# A nanobody against a Eubacteriales phage protein

The target is a phage protein from Eubacteriales.

Target sequence: MKYNKSEIMKSAWEMVRKIKCSMSRALKEAWAEAKIKAMKSIKFVDGMEITSPNGFTRILNRWTKYDRDRVYINGGSRKGDGYVELNTGRAHLNGTLVYQEQIAEMILNMDFGA

Starting nanobody, numbered sequentially along the chain: QVQLVETGGGLVQPGGSLRLSCTASGFTVEYYTMTWYRQAPGKQRELVAVIIGNRGRTNYTDSVRGRFTISRDNTKNMVYLQMNSLKPEDTAVYYCNVLFPSSWGQGTQVTVSS

Structure prediction before any mutation:
């Protein structure tokens, strides 16, 4: 995935100017935003790997039964990181870690087809 | 720095309408999953409406489907909940939420009473 580093830098400076946050924080947010935006072009494939903006790699498994359509976040801890319910956009995470929330939002931005 | 501020609550008669607004700062709403929840006294917080990621697919709890509409204005960085045909059972504090970076607003009271 290729990113527009100039656009990311411009976004970070805009955040510093408007929100008065540090440049370091603005860059982290601008990079996270860029990576979430890039998921728009990614078609979901069962068993695919995903890497959070802060560097955690996980395996995504889709499970669909009845009125539920879920993507489980696996490949980390033995109990997993939880799942995202695609029909509601609700994340059911086994913690409050930043990468878990980042991966959940990345999943929700993917292309799941028809 | 991530902040969500709900406005637009109030007292309204049954059958009336209200539009709630959620002003977001510290992130751009366009690529993020935004949800309205509500909580009535003595009850658990429940999902009302969601606008999911960049594609903006929406979903609603059954009791509000056809009466409530979630939308967003990316240029103003705002999310709305248009509530029509209000009923006494819609009385609750309404909260705006973003999945990542996880944050909640302070809530706005909606009271539907004759």
């Amino acid at each position: 995935m290729k990113y527009n580093k100039s656009e990311i830098m411009k976004s970070a400076w805009e955040m510093v100017r408007k929100i008065k946050c540090s440049m370091s924080r603005a860059l982290k947010e601008a990079w996270a935003e860029a990576k979430i935006k890039a998921m728009k072009s990614i078609k979901f494939v069962d068993g695919m790997e995903i890497t959070s903006p802060n560097g955690f790699t996980r395996i995504l498994n889709r499970w669909t039964k009845y009125d539920r359509d879920r993507v489980y976040i696996n490949g980390g801890s033995r109990k997993g990181d939880g799942y995202v319910e695609l029909n509601t956009g609700r994340a059911h995470l086994n913690g409050t870690l930043v990468y878990q929330e980042q991966i959940a939002e990345m999943i929700l931005n993917m292309d799941f087809g028809a | 720095q991530v902040q969500l501020v709900e406005t637009g609550g109030g007292l309204v008669q049954p059958g009336g309408s209200l539009r709630l607004s959620c002003t977001a700062s510290g992130f751009t709403v366009e690529y993020y999953t935004m949800t309205w929840y509500r909580q009535a006294p003595g009850k658990q917080r429940e999902l009302v409406a969601v606008i999911i990621g960049n594609r903006g697919r929406t979903n609603y709890t059954d009791s509000v489907r056809g009466r409530f509409t979630i939308s967003r204005d990316n240029t103003k960085n705002m999310v709305y909940l248009q509530m029509n045909s209000l009923k006494p059972e819609d009385t609750a504090v309404y909260y705006c939420n973003v999945l990542f970076p996880s944050s909640w607003g302070q809530g706005t009271q909606v009271t539907v009473s004759s």

All structures and binding changes here are computed predictions, and none has been checked by experiment.

## CDR3 and CDR1

Step 1 makes the replacement S102Y in the binder's CDR3, and the modelled interaction gets weaker. The serine only grazes target E101, and with tyrosine the complex cannot be placed reliably, so contacts offer no explanation. The starting design remains the reference, the best design so far.

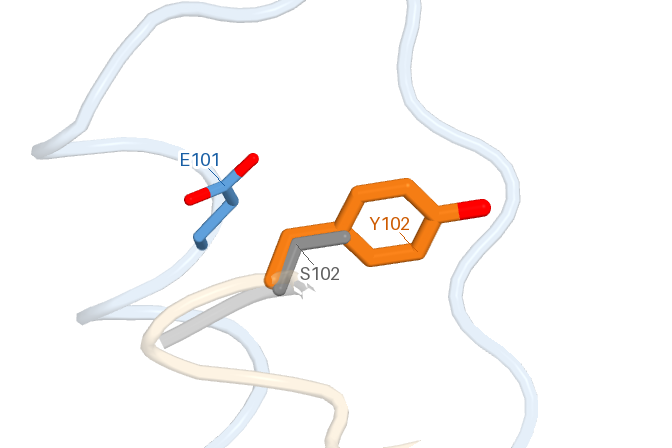
S102Y near target E101, with the old side chain gray, the new one orange and target residues blue. Here and below, any dashes link polar atoms that lie close in one sampled model; the text goes by what most predictions agree on, which may be fewer bonds.

Step 2 combines F27N in CDR1 with G53D in CDR2, and the modelled interaction becomes much weaker. Binder F27 lightly brushes target E33, as G53 does target E105, L108 and N109. The variant's pose is uncertain, and neither replacement can be blamed individually. Both are dropped.

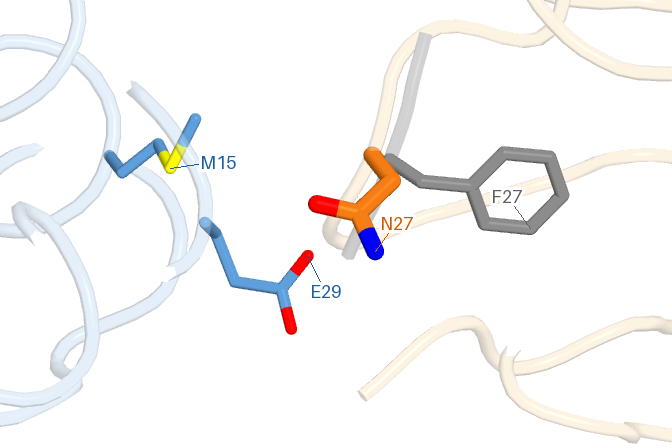
F27N with target M15 and E29, the variant laid onto the earlier design's pose.

Step 3 pairs L99Q with S102N in CDR3, giving a stronger modelled interaction. The leucine rests against target A91, A104 and E105. Glutamine instead lies along target R90 and hydrogen-bonds to the backbone of G89 and A91, which suits an amide beside an exposed strand. Binder N102 makes no lasting contact, and binder T33 trades its bonds to target E105 for contact with G89. The glutamine looks the likelier contributor, but it is not tested alone. Both replacements enter the reference.

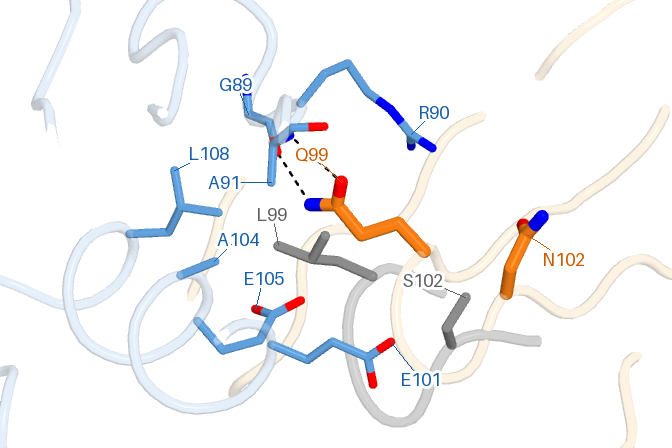
L99Q and S102N with target G89, R90, A91, E101, A104, E105 and L108.

In step 4, Y32H in CDR1 makes the modelled interaction much stronger. Tyrosine leans on target E33, I36 and E105, whereas histidine hydrogen-bonds to E105. The smaller ring may be better placed to serve this carboxylate, which lost its bonds to binder T33 in step 3. Binder Y31 also gains contact with target E33, and framework L47 with target T88. H32 is carried forward.

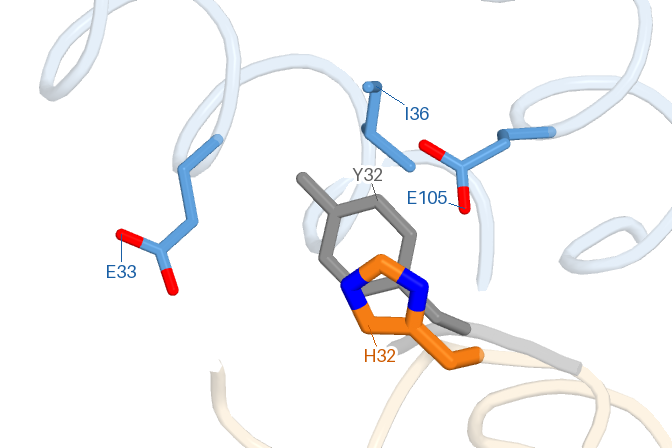
Y32H with target E33, I36 and E105.

Step 5 applies H32Y and F100M together, and the modelled interaction is much weaker. Tyrosine regains its old contacts but lacks the hydrogen bond to target E105. Methionine keeps most of the phenylalanine's contacts but misses target L93. Given step 4, the histidine's loss could explain much of the decline, leaving the methionine's share unknown. The reference stays.

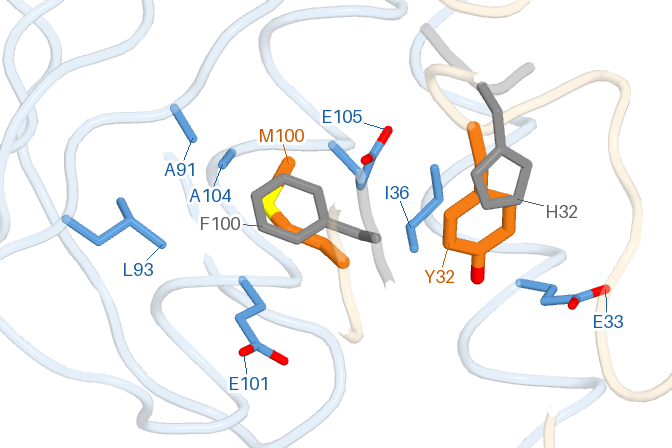
F100M and H32Y with target E33, I36, A91, L93, E101, A104 and E105.

## CDR2 and position 31 of CDR1

Step 6, V50M in CDR2, weakens the modelled interaction. Valine sits against target T88, while the longer methionine reaches to R90 instead, and binder T33 loses touch with target G89. A compact side chain seems to fit better here, and valine is kept.

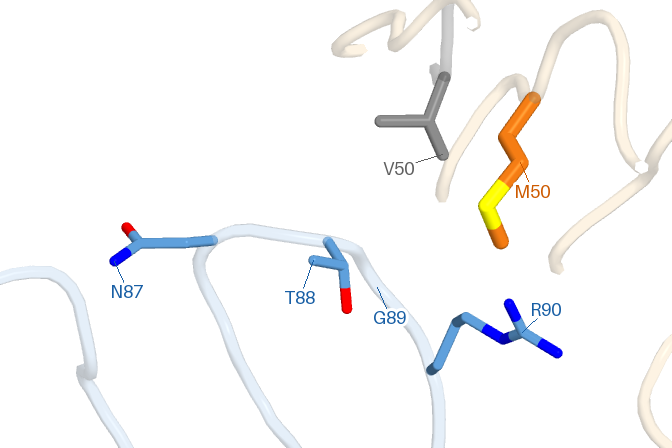
V50M with target N87, T88, G89 and R90.

With Y31R in step 7, the modelled interaction is about unchanged. Like tyrosine, arginine lies against target E33, I36 and K37 and bonds through its backbone to N109. It adds salt bridges to target E33 and E105, but binder T28 loses its hydrogen bond to E33. That loss, or the cost of shedding water from charged groups, may cancel the gain. Y31 stays.

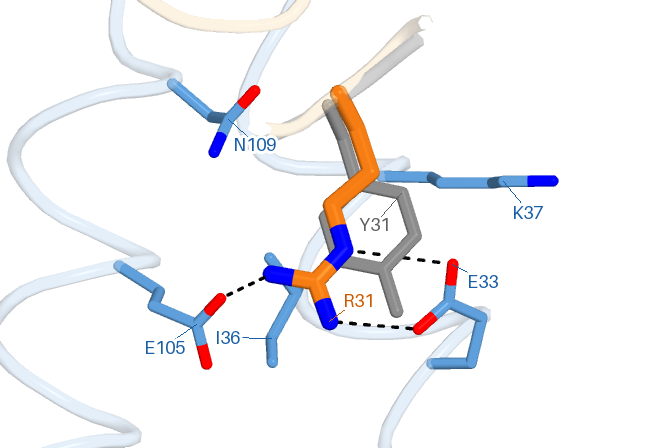
Y31R with target E33, I36, K37, E105 and N109.

Step 8 tries G53N, and the modelled interaction weakens sharply. Glycine only skims target L108 and N109. Asparagine presses on both and hydrogen-bonds to the L108 backbone, but binder T28 and Y31 lose contacts with target E33, and binder L47 with T88. A side chain here may disturb the seating of the wider interface. It is not adopted.

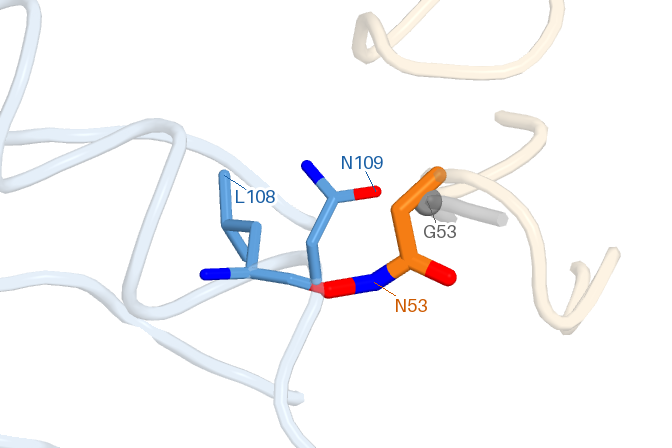
G53N with target L108 and N109.

Step 9 brings Y31L, and the modelled interaction holds roughly level. Leucine preserves the contacts with target E33, I36 and K37 and the backbone bond to N109. An aromatic ring therefore appears unnecessary, since tyrosine, arginine and leucine all offer enough carbon surface. The reference keeps tyrosine.

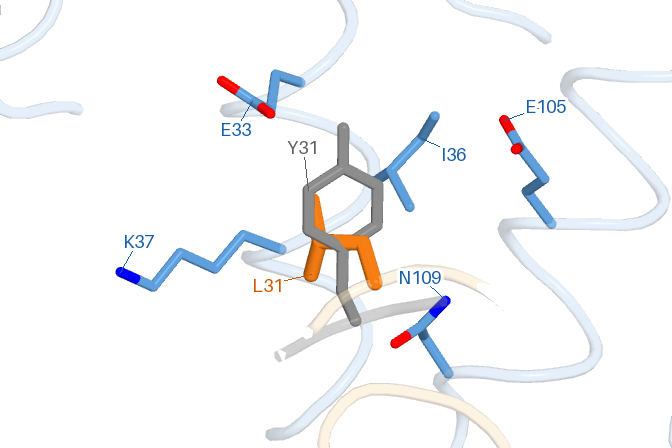
Y31L with target E33, I36, K37, E105 and N109.

G53E, in step 10, gives a much weaker modelled interaction. Glutamate rests on target N109, while binder N54 loses its bond to the backbone of target K37 and binder R55 its salt bridge with target D111. Since neutral asparagine also fares poorly, crowding or loss of glycine's backbone freedom is a better explanation than charge alone. Glycine is retained.

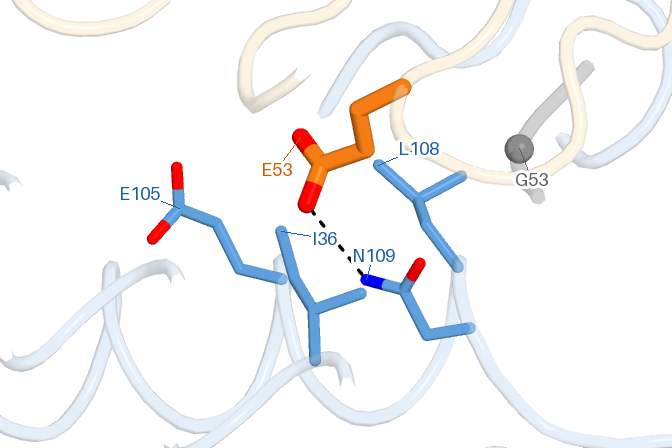
G53E with target I36, E105, L108 and N109.

Step 11 makes V50W, and the modelled interaction gets weaker. Tryptophan keeps the contact with target T88 and adds a hydrogen bond to the N87 backbone. However, binder L47 leaves target T88 and binder I52 leaves target L108. As with methionine, extra bulk seems to unsettle the neighbours, and V50 stays.

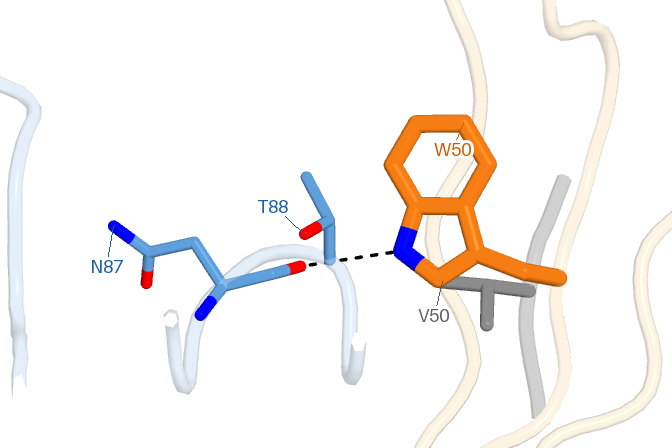
V50W with target N87 and T88.

## Position 100 of CDR3 and the CDR2 flanks

The modelled interaction weakens with F100N in step 12. Phenylalanine covers target A91, L93, E101, A104 and E105, and asparagine retains only E101. The small polar amide probably leaves this partly hydrophobic patch between strand and helix unfilled. The reference keeps F100.

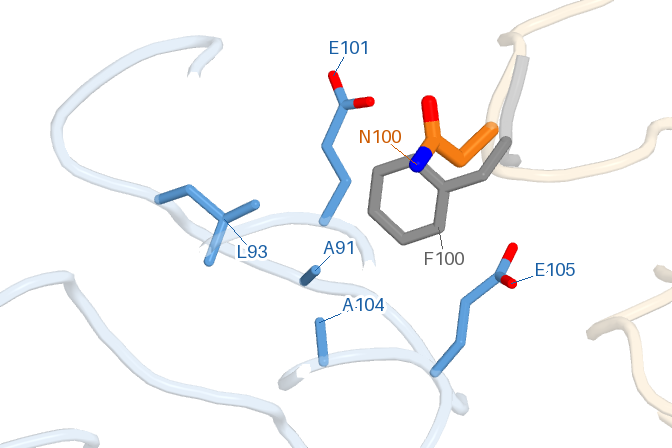
F100N with target A91, L93, E101, A104 and E105.

Step 13 tests I52W, and the result is a weaker modelled interaction. Isoleucine touches target T88, G89 and L108, and tryptophan extends this to N87. Meanwhile binder T28 and Y31 lose contacts with target E33, although binder H32 gains some. The large ring may shift the binder, but these exchanges do not clearly explain the result. I52 remains.

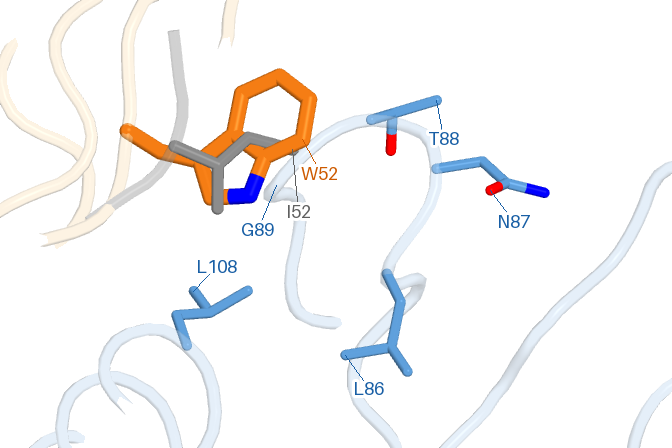
I52W with target L86, N87, T88, G89 and L108.

In step 14, R57T leaves the modelled interaction weaker. Arginine hydrogen-bonds to the backbone of target L86, while threonine, probably too short to reach, has no persistent contact. Binder L47 also loses target T88. Arginine is kept.

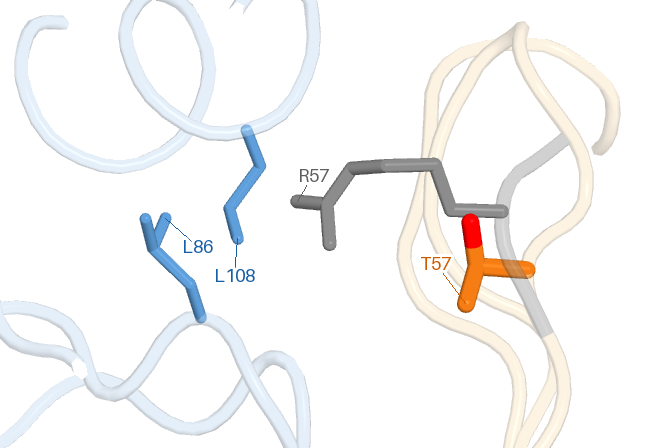
R57T with target L86 and L108.

## The CDR2 turn and the strand after it

Step 15 makes N54I, and the modelled interaction gets stronger. Asparagine's side chain hydrogen-bonds to target N109 and the backbone of K37. Isoleucine gives up those bonds but rests against target K37, K40 and N109, keeping its own backbone bond to N109. Lysines have long hydrocarbon stems, which plausibly suit a nonpolar partner. Binder E30 also gains a salt bridge with target K37. This variant becomes the reference.

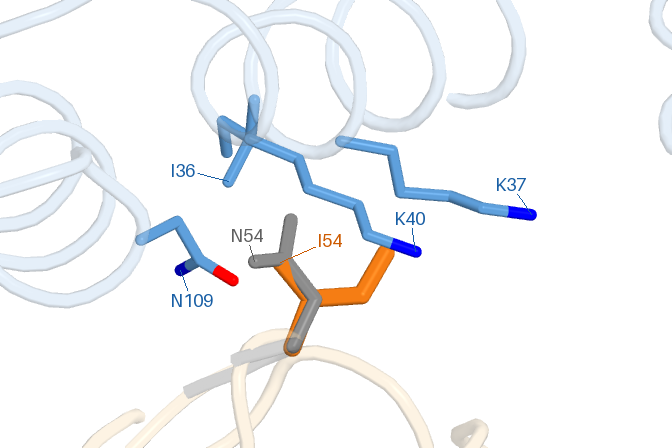
N54I with target I36, K37, K40 and N109.

Step 16, G53K, makes the modelled interaction much weaker. Glycine's light contact with target L108 and N109 gives way to a complex with no dependable pose. Neutral, acidic and basic side chains have now all done poorly, suggesting a need for glycine's size or flexibility. G53 stays.

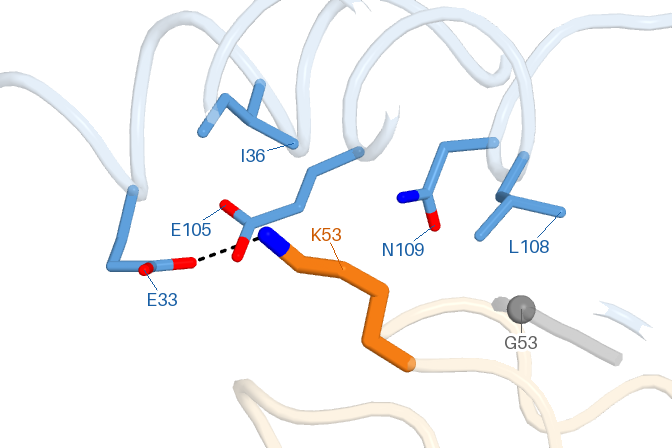
G53K with target E33, I36, E105, L108 and N109.

With I54K in step 17, the modelled interaction falls steeply. The variant's placement is too uncertain to compare contacts. Isoleucine lies against target K37 and K40, so a further positive charge there would plausibly be repelled. The reference keeps I54.

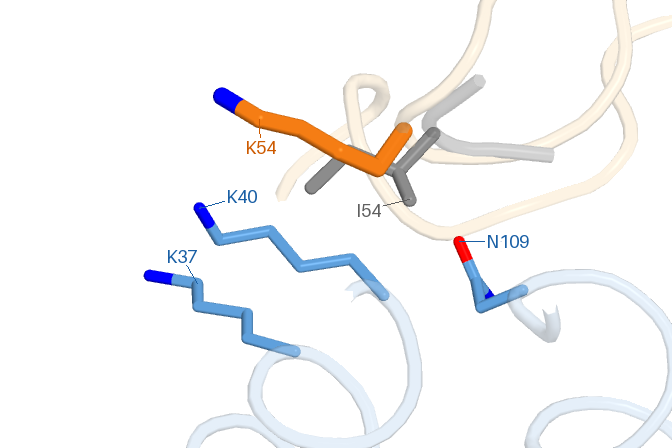
I54K with target K37, K40 and N109.

Step 18 introduces N59P, and the modelled interaction is far weaker. Asparagine hydrogen-bonds to the backbone of target N87. Proline cannot donate that bond and may distort the binder's strand, though no reliable pose is available to show this. N59 is retained.

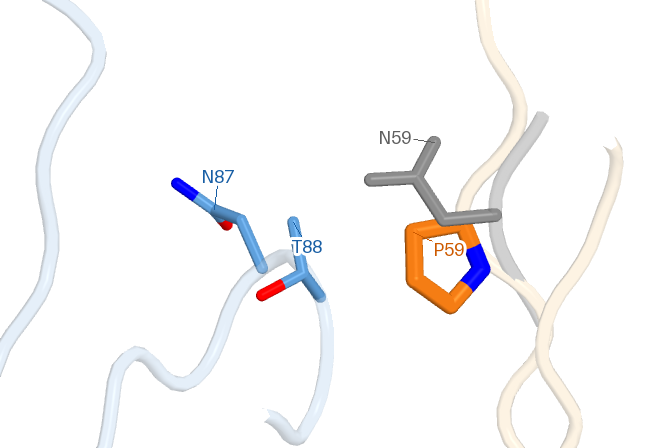
N59P with target N87 and T88, the variant laid onto the earlier design's pose.

## What the target wants from a binder

The best design is the reference from step 15, carrying Y32H, N54I, L99Q and S102N. Its modelled interaction is much stronger than that of the starting design, and its interface is predicted with confidence.

Final sequence: QVQLVETGGGLVQPGGSLRLSCTASGFTVEYHTMTWYRQAPGKQRELVAVIIGIRGRTNYTDSVRGRFTISRDNTKNMVYLQMNSLKPEDTAVYYCNVQFPNSWGQGTQVTVSS

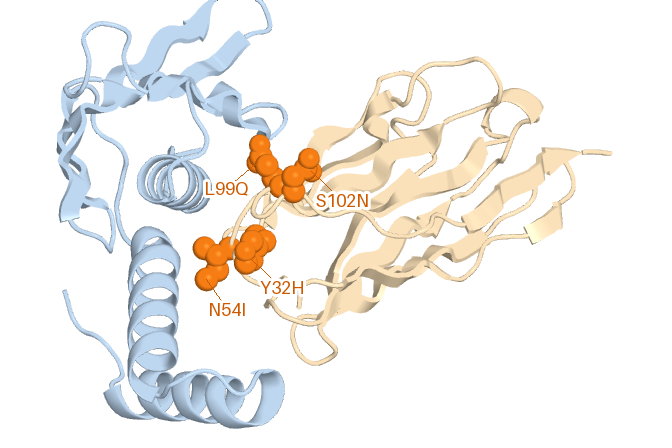
The whole final complex, with the target pale blue, the binder pale orange and side chains that differ from the start as orange spheres.

The predictions favor histidine at binder position 32, bonding to target E105, and a large hydrophobic ring at 100, covering the patch around target A91, L93 and A104. At 54 they favor nonpolar isoleucine against target K37 and K40, flanked by salt bridges from binder E30 to target K37 and binder R55 to target D111. Position 31 accepts tyrosine, leucine or arginine about equally.

Along target L86 to A91, the predictions favor compact hydrophobic residues at binder positions 50 and 52, and side chains that can bond to the target's backbone. These are N59, Q99 (whose gain came together with S102N) and R57, although the R57 bond is not evident in the final model.

They argue against replacing binder G53, adding bulk at 50 or 52, and placing lysine at 54, proline at 59, asparagine at 100 or tyrosine at 102. Extra contacts at a replaced residue often bring no predicted gain when other residues lose theirs.